The target was the SCP2 sterol-binding domain-containing protein from Rhodoferax.

Target sequence: MLYDDLSALAQQLNDNRGARSLMEAFPKTIRIETDDGSALTLSFAGGRMAVAQGPGGEPDITVQTQPLAFARVVRGELDYSHLMAHGTLRVTKGKVSDMVLLNRILWITKRGAAA

Starting minibinder: MKRREEEERERRRFIREEARALLEDIEDMLRAAGIEPTPENIRRQFEEIKPEYRFFFRIAAKPKGYGEDEYEEFLREFERLR

A model of the two together, with the target as the first chain:
Amino acid sequence: MLYDDLSALAQQLNDNRGARSLMEAFPKTIRIETDDGSALTLSFAGGRMAVAQGPGGEPDITVQTQPLAFARVVRGELDYSHLMAHGTLRVTKGKVSDMVLLNRILWITKRGAAA
Amino acid sequence: MKRREEEERERRRFIREEARALLEDIEDMLRAAGIEPTPENIRRQFEEIKPEYRFFFRIAAKPKGYGEDEYEEFLREFERLR
């Protein structure tokens, strides 16, 4: 499920030295709202990523997406930009530069993992 | 008729806010890397991310009806700020 896939990503990023410096430059909270009305919170602080169930407090970035499609992005099976281009992922709060940094963070697992 | 003036104000606000946000993010990226955020280092950092930034700018701008003109204005505004 999406929560489990995001938790696995967080573990990979938190064990990756290259990702730490990038995450240090991105001290932000992201709310992921899914089509079934549920929400997850991604928190970046101190060069680490954490995942929590629920909407959390006031986020810096809000994303609306389809949970199955986004899970594939998290697993490295689809490009995040593909979902944005098709409208299956929408950023309802946030700046363009936030999208660049998030994309780089997501891309690190693809590049560093080789699998 | 006057909706065009409100749309133009919102358009200019979008451009200014995006340019300011990018500058702040680049400064944060440089500081996290231990690099002084001088005008030259900011320019160098932006050139590295520029193709990726342009790509996401187009995606974010499309639903608002913004295109290449707005991106060119964004570039001018970013140059003014740094």

All structures and effects on binding were computed, not measured by experiment.

## Step 1: E48→V/F56→Y

Both replacements lay in binder helix 2, where E48 only grazed target R104 and F56 nestled among target Y80, M84, M99, V100 and N103. The pair was predicted to impair binding, so the starting design remained the baseline. V48 still only grazed R104. Y56 hydrogen-bonded to target D79 and N103 and met S81, but left M84. A hydroxyl may have suited this largely nonpolar site poorly, though its effect was not isolated.

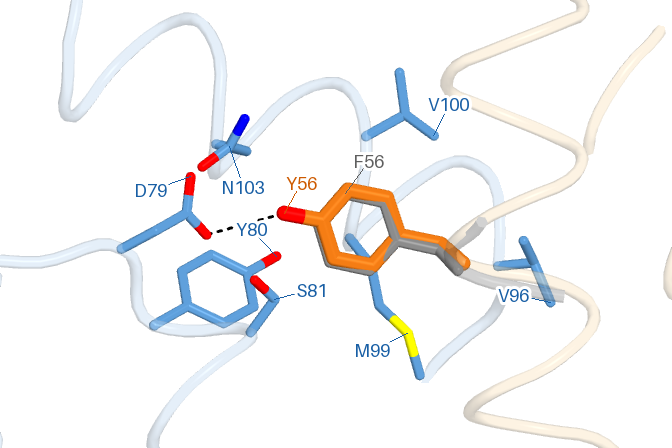
F56→Y near target D79, Y80, M99 and N103, with the old side chain gray, the new one orange and target residues blue. In every panel, a dashed line is a polar contact in that particular model; the text goes by what most predictions agree on, which may be fewer bonds.

## Step 2: D25→I/F56→Y

The same replacement of the well-packed F56 was combined with one in helix 1. There, binder D25 formed a salt bridge with target K28, hydrogen-bonded to S97, touched L101 and sat near the like-charged D98. Predicted binding was severely impaired, and both were discarded. No reliable pose emerged, leaving no contacts to interpret, although isoleucine could not have supplied the side-chain hydrogen bond to S97.

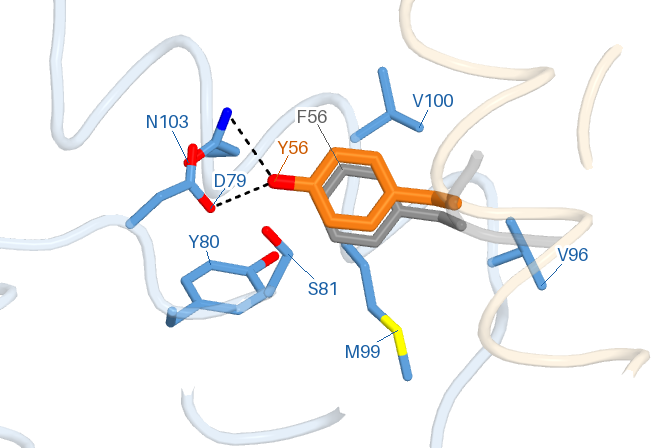
F56→Y with target D79, Y80, S81, M99, V100 and N103.

## Step 3: E5→S/D28→N

In helix 1, binder E5 had no lasting contact with the target, and D28 just brushed target A25. These replacements were predicted to improve binding and entered the baseline. N28 rested more fully against A25, while S5 stayed out of the interface. A neutral amide was plausibly easier to place against alanine than a carboxylate, but a contribution from S5 could not be excluded.

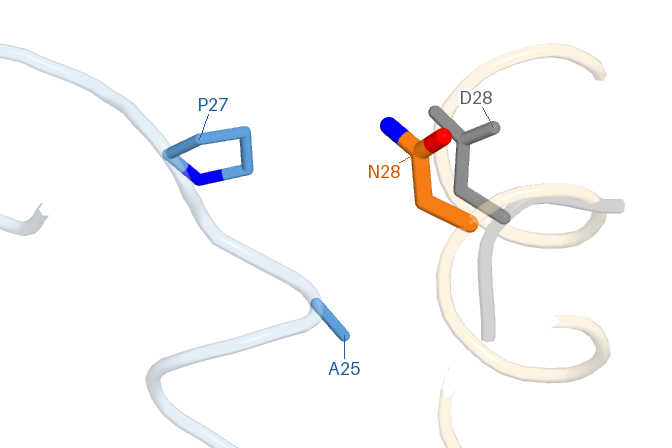
D28→N beside target A25 and P27.

## Step 4: R9→E/D25→S

Binder R9 lay outside the interface in helix 1, whereas D25 engaged target K28, S97 and L101, close to D98. Predicted binding was essentially unchanged, and the baseline stood. E9 found no partner, and S25 kept only the hydrogen bond to S97. Relief from repulsion by D98 may have offset the lost salt bridge.

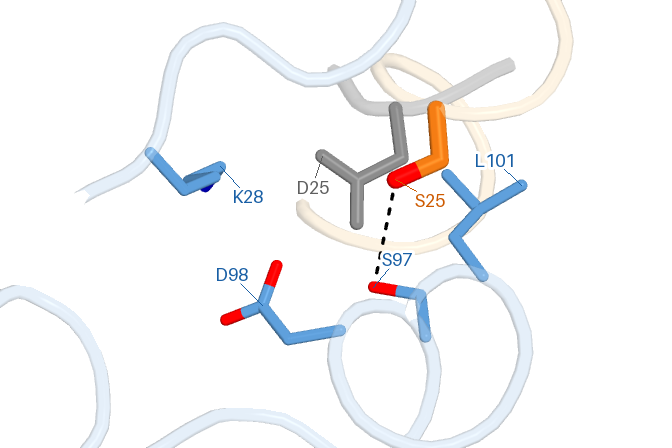
D25→S among target K28, S97, D98 and L101.

## Step 5: E17→P/E52→R

Binder E17, in helix 1, paired with target K95. E52, in helix 2, lay against target V100, hydrogen-bonded to N103 and formed a salt bridge with R104. Replacing both was predicted to impair binding greatly, and neither change was kept. The variant could not be placed on the target with confidence. Proline tends to disrupt helices, and arginine would have brought a positive charge toward R104, so either could have been responsible.

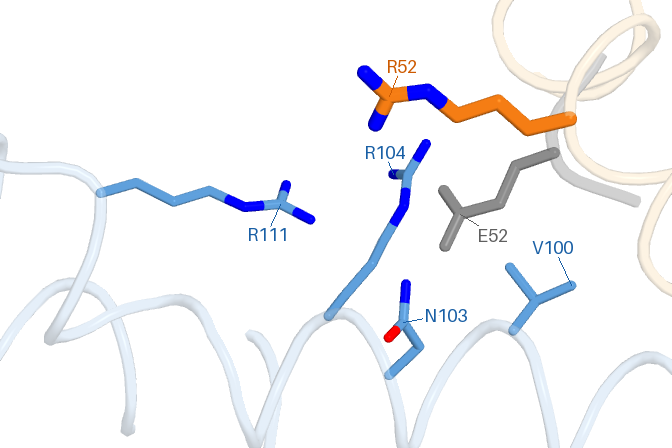
E52→R, with the variant laid onto the earlier design's pose, near target V100, N103, R104 and R111.

## Step 6: D25→R/F56→L

Binder D25 sat between target K28 and D98, and F56 contacted target Y80, S81, M84, M99, V100 and N103. The prediction was a large impairment of binding, and the variant was dropped. R25 paired with D98 and hydrogen-bonded to the target A25 backbone, but came close to the positive K28. L56 reached only M99 and V100, and binder A32 lost target A25. Leucine probably underfilled the site, while arginine traded one repulsion for another.

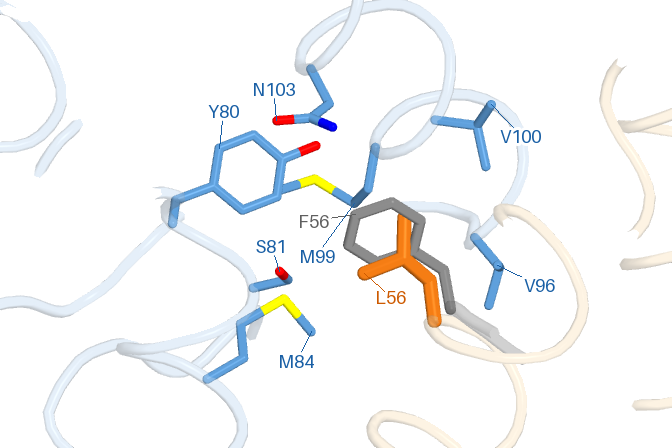
F56→L with target Y80, S81, M84, M99, V100 and N103.

## Step 7: F56→N/A60→Y

Binder F56 occupied the site between target Y80 and V100, and A60, a turn further along helix 2, touched target M99. Together the replacements were predicted to impair binding sharply and were set aside. N56 retained only V100. Y60 reached target V91 and V96 and hydrogen-bonded to the G94 backbone, and binder I59 gained target A85. The baseline's salt bridge from binder E48 to target R104 disappeared. The added contacts apparently could not make up for the lost ring and ion pair.

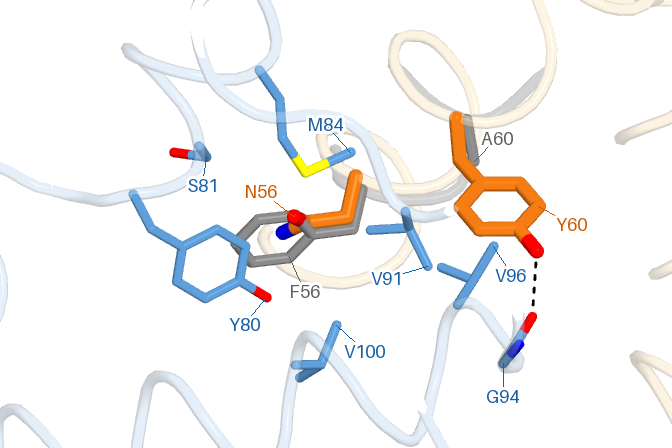
F56→N/A60→Y among target Y80, M84, V91, G94, V96 and V100.

## Step 8: E18→Q/A21→E

In helix 1, binder E18 lay along target K95 and V96 and hydrogen-bonded to the V96 backbone, while A21 touched K95. Binding was predicted to be strongly impaired, leaving the baseline as it was. Q18 scarcely reached V96. E21 still touched K95, but binder E17 lost its salt bridge to that lysine. Moving the acid a turn along the helix seemed to have disturbed an arrangement that depended on position as well as charge.

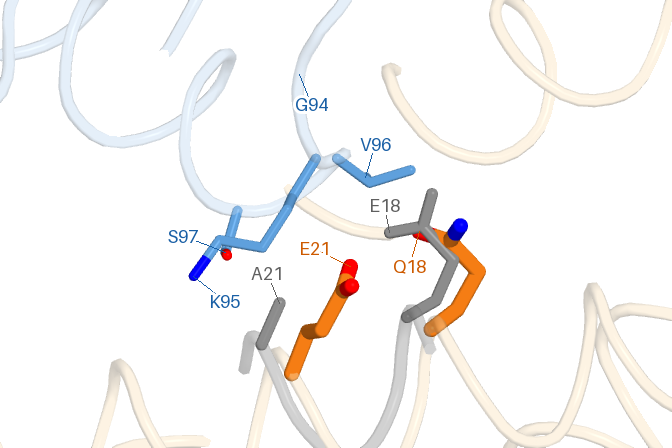
E18→Q/A21→E beside target G94, K95, V96 and S97.

## Step 9: E48→W/F55→T

On helix 2, binder E48 formed a salt bridge with target R104, and F55 leaned on target S81. This step was predicted to impair binding and was not carried forward. W48 had a backbone hydrogen bond with R104 in place of the salt bridge, and T55 made no persistent contact. Losing the charge pair, the aromatic packing or both was the likely cost.

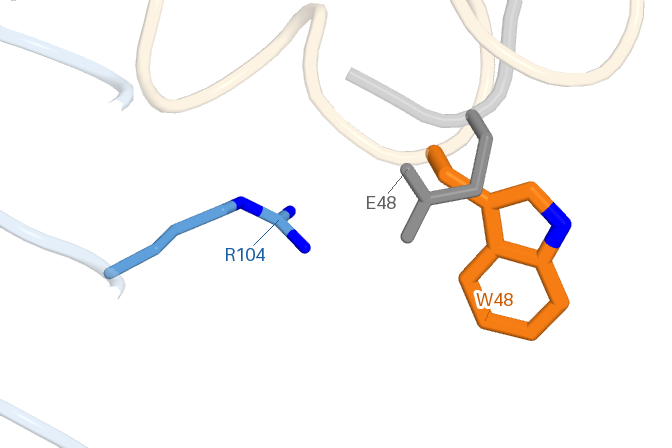
E48→W next to target R104.

## Step 10: E17→Y/Y53→F

Binder E17 paired with target K95, and Y53, in helix 2, covered target V96, S97 and V100. A large impairment of binding was predicted, and the pair was rejected. The binder adopted a different pose, with Y17 skimming target R111 and A114 and F53 against R104. The salt bridge or the tyrosine hydroxyl may have helped set the original orientation, but this step could not separate them.

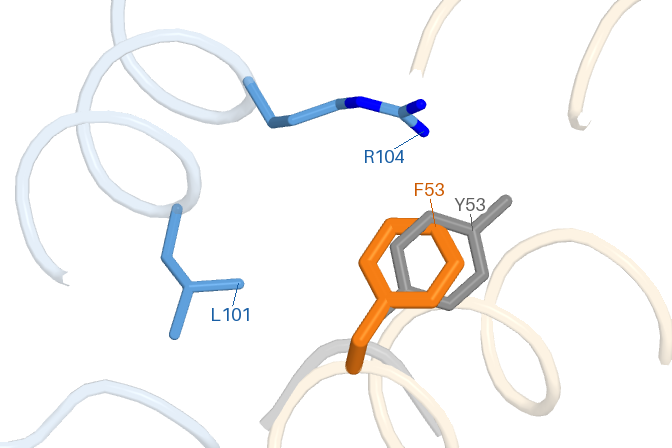
Y53→F, with the old binder laid onto the new pose, near target L101 and R104.

## Step 11: A21→D/M29→Y

Along helix 1, binder A21 touched target K95, and M29 lay across target A25 and L101. The replacements were predicted to impair binding heavily and were not retained. D21 gained a salt bridge to K95, and Y29 met target S21, L22 and A25 but left L101. Binder D25 and E48 lost their salt bridges, and A32 lost target A25. The bulky ring may have pried neighbouring contacts apart, though D21 could also have contributed.

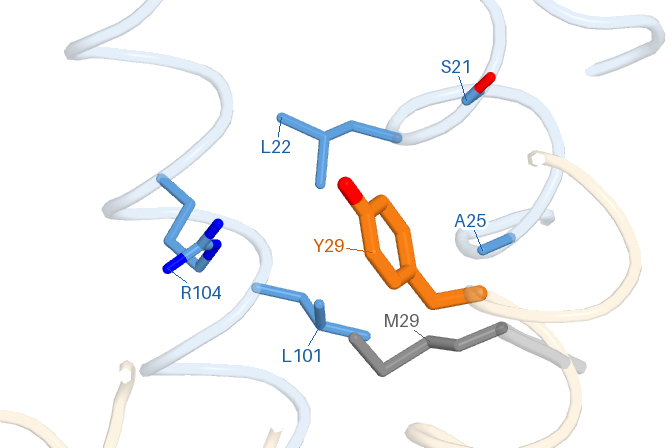
M29→Y with target S21, L22, A25, L101 and R104.

## Step 12: D25→S/K50→L

Binder D25 still contacted target K28, S97 and L101 beside the acidic D98, and K50, in helix 2, had no stable target partner. This combination was predicted to improve binding and became the baseline. S25 kept just the S97 hydrogen bond, L50 remained off the interface, and binder I49 moved from target R104 to V100. Since serine had brought no net gain in step 4, either L50 helped indirectly here or E9 had masked a benefit there. The contacts did not settle which.

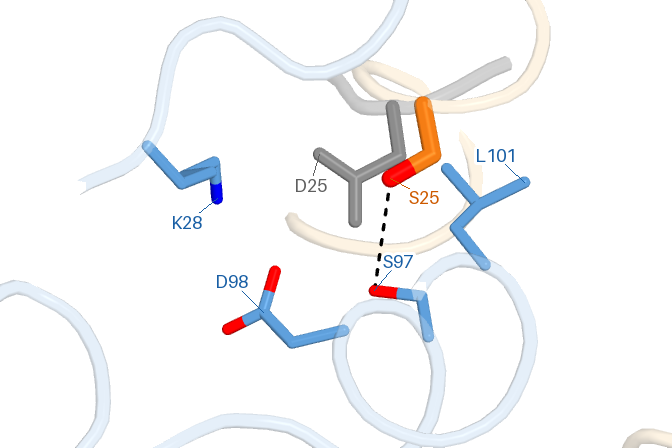
D25→S near target K28, S97, D98 and L101.

## Step 13: A21→K/E52→L

Binder A21 rested on target K95, and E52 engaged target V100, N103 and R104. Predicted binding was greatly impaired, so the baseline held. In a different pose, K21 lay against the like-charged target R111, and L52 met target A25 and L101. Repulsion between K21 and K95, or the loss of polar contacts at position 52, could have disfavored the original placement.

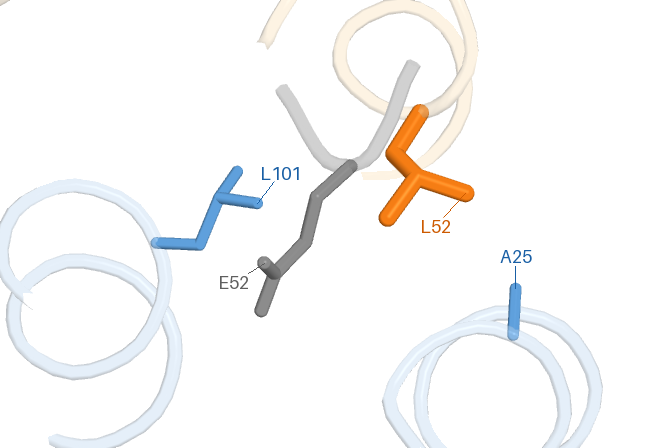
E52→L, with the old binder laid onto the new pose, beside target A25 and L101.

## Step 14: E17→N/L22→P

Within helix 1, binder E17 formed its salt bridge with target K95, and L22 touched target S97. Changing both was predicted to impair binding severely, and neither replacement survived. The pose changed, putting N17 against target W107 and leaving P22 in faint contact with V100. Proline probably strained the helix, and asparagine lacked the charge to pair with K95.

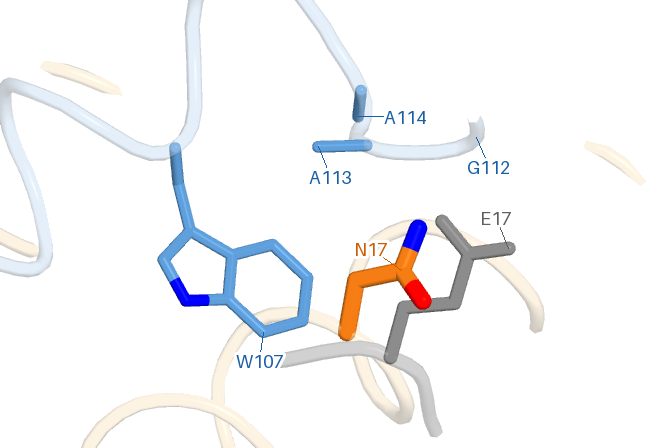
E17→N, with the old binder laid onto the new pose, near target W107, G112, A113 and A114.

## Step 15: E48→T/E52→G

Binder E48 and E52 both formed salt bridges from helix 2 to target R104, and E52 also contacted V100 and N103. The calculation predicted a major impairment of binding, and the variant was discarded. T48 lost touch with the target, and G52 hardly reached V100. The pose shifted, separating binder A32 from target A25 and binder I49 from V100. Removing both partners of R104, along with glycine's weak helix preference, likely loosened this region.

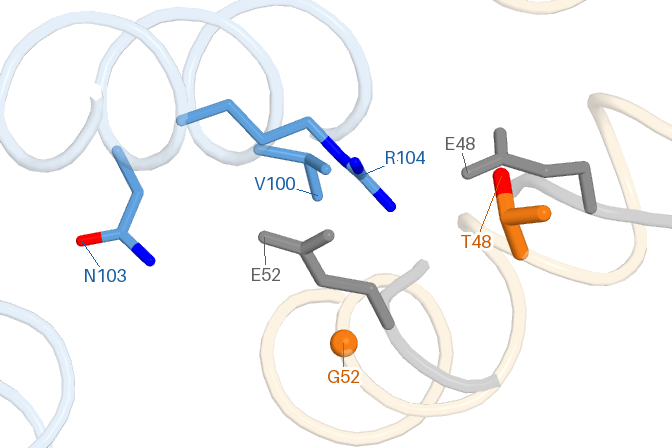
E48→T/E52→G with target V100, N103 and R104.

## Step 16: A33→K/E52→Q

Binder A33, in helix 1, had no regular target contact, while E52 touched target V100, hydrogen-bonded to N103 and paired with R104. The replacements were predicted to improve binding, and both were adopted. Q52 stayed on V100 and hydrogen-bonded to R104, and K33 found no partner. Binder A32 gained target S21, while binder L22 left target S97. With E48 still supplying a salt bridge, a neutral amide apparently sufficed at position 52, although the gain could not be assigned to either replacement alone.

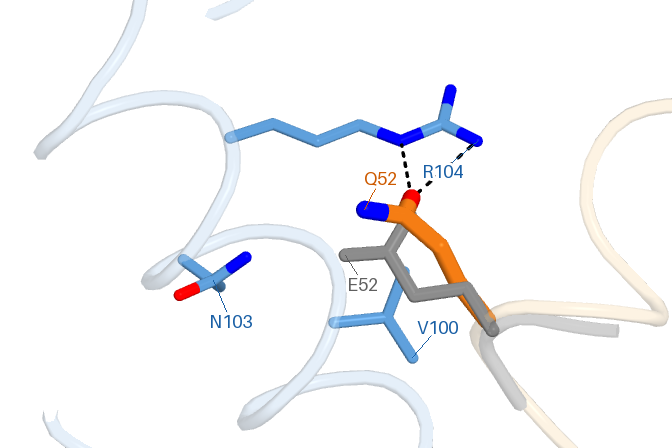
E52→Q beside target V100, N103 and R104.

## The final design

The best design carried E5→S/D25→S/D28→N/A33→K/K50→L/E52→Q, which together were predicted to improve binding greatly over the start, with a confidently modelled interface.

Final sequence: MKRRSEEERERRRFIREEARALLESIENMLRAKGIEPTPENIRRQFEEILPQYRFFFRIAAKPKGYGEDEYEEFLREFERLR

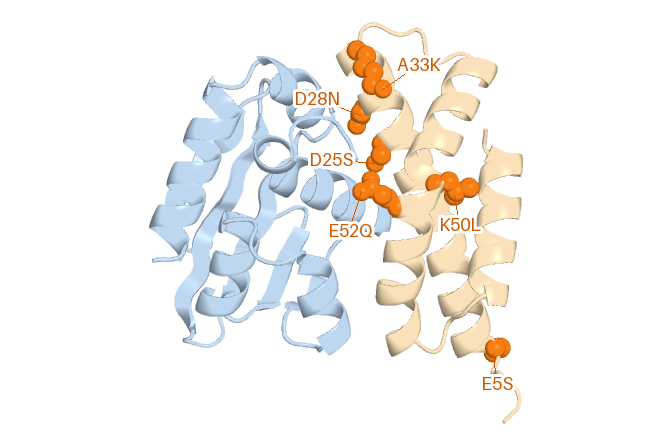
The whole final complex, with the target pale blue, the binder pale orange and side chains that differ from the start as orange spheres.

## What the predictions favored

Because replacements always came in pairs, preferences at single positions remained inferences. On binder helix 2, the predictions favored aromatic and nonpolar packing, with F56 among target Y80, M84, M99 and V100, and Y53 over V96, S97 and V100. Binder I49, F55, F57, I59 and A60 completed that surface. Every variant with tyrosine, leucine or asparagine at position 56 fared worse. Target R104 was best served by glutamate at binder position 48 and a long polar side chain, glutamine or glutamate, at 52.

On helix 1, the predictions favored keeping E17 for target K95, E18 for the V96 backbone and a small alanine at 21. They also favored a small hydrogen-bonding residue at 25 for target S97, and the uncharged N28, M29 and A32 around target A25.

The variants predicted to bind worse pointed to avoiding proline or glycine within the binder's helices, charge at 21, isoleucine or arginine at 25, tyrosine at 29, and arginine or leucine at 52. They also showed that a new hydrogen bond or salt bridge did not ensure a gain when established packing was lost.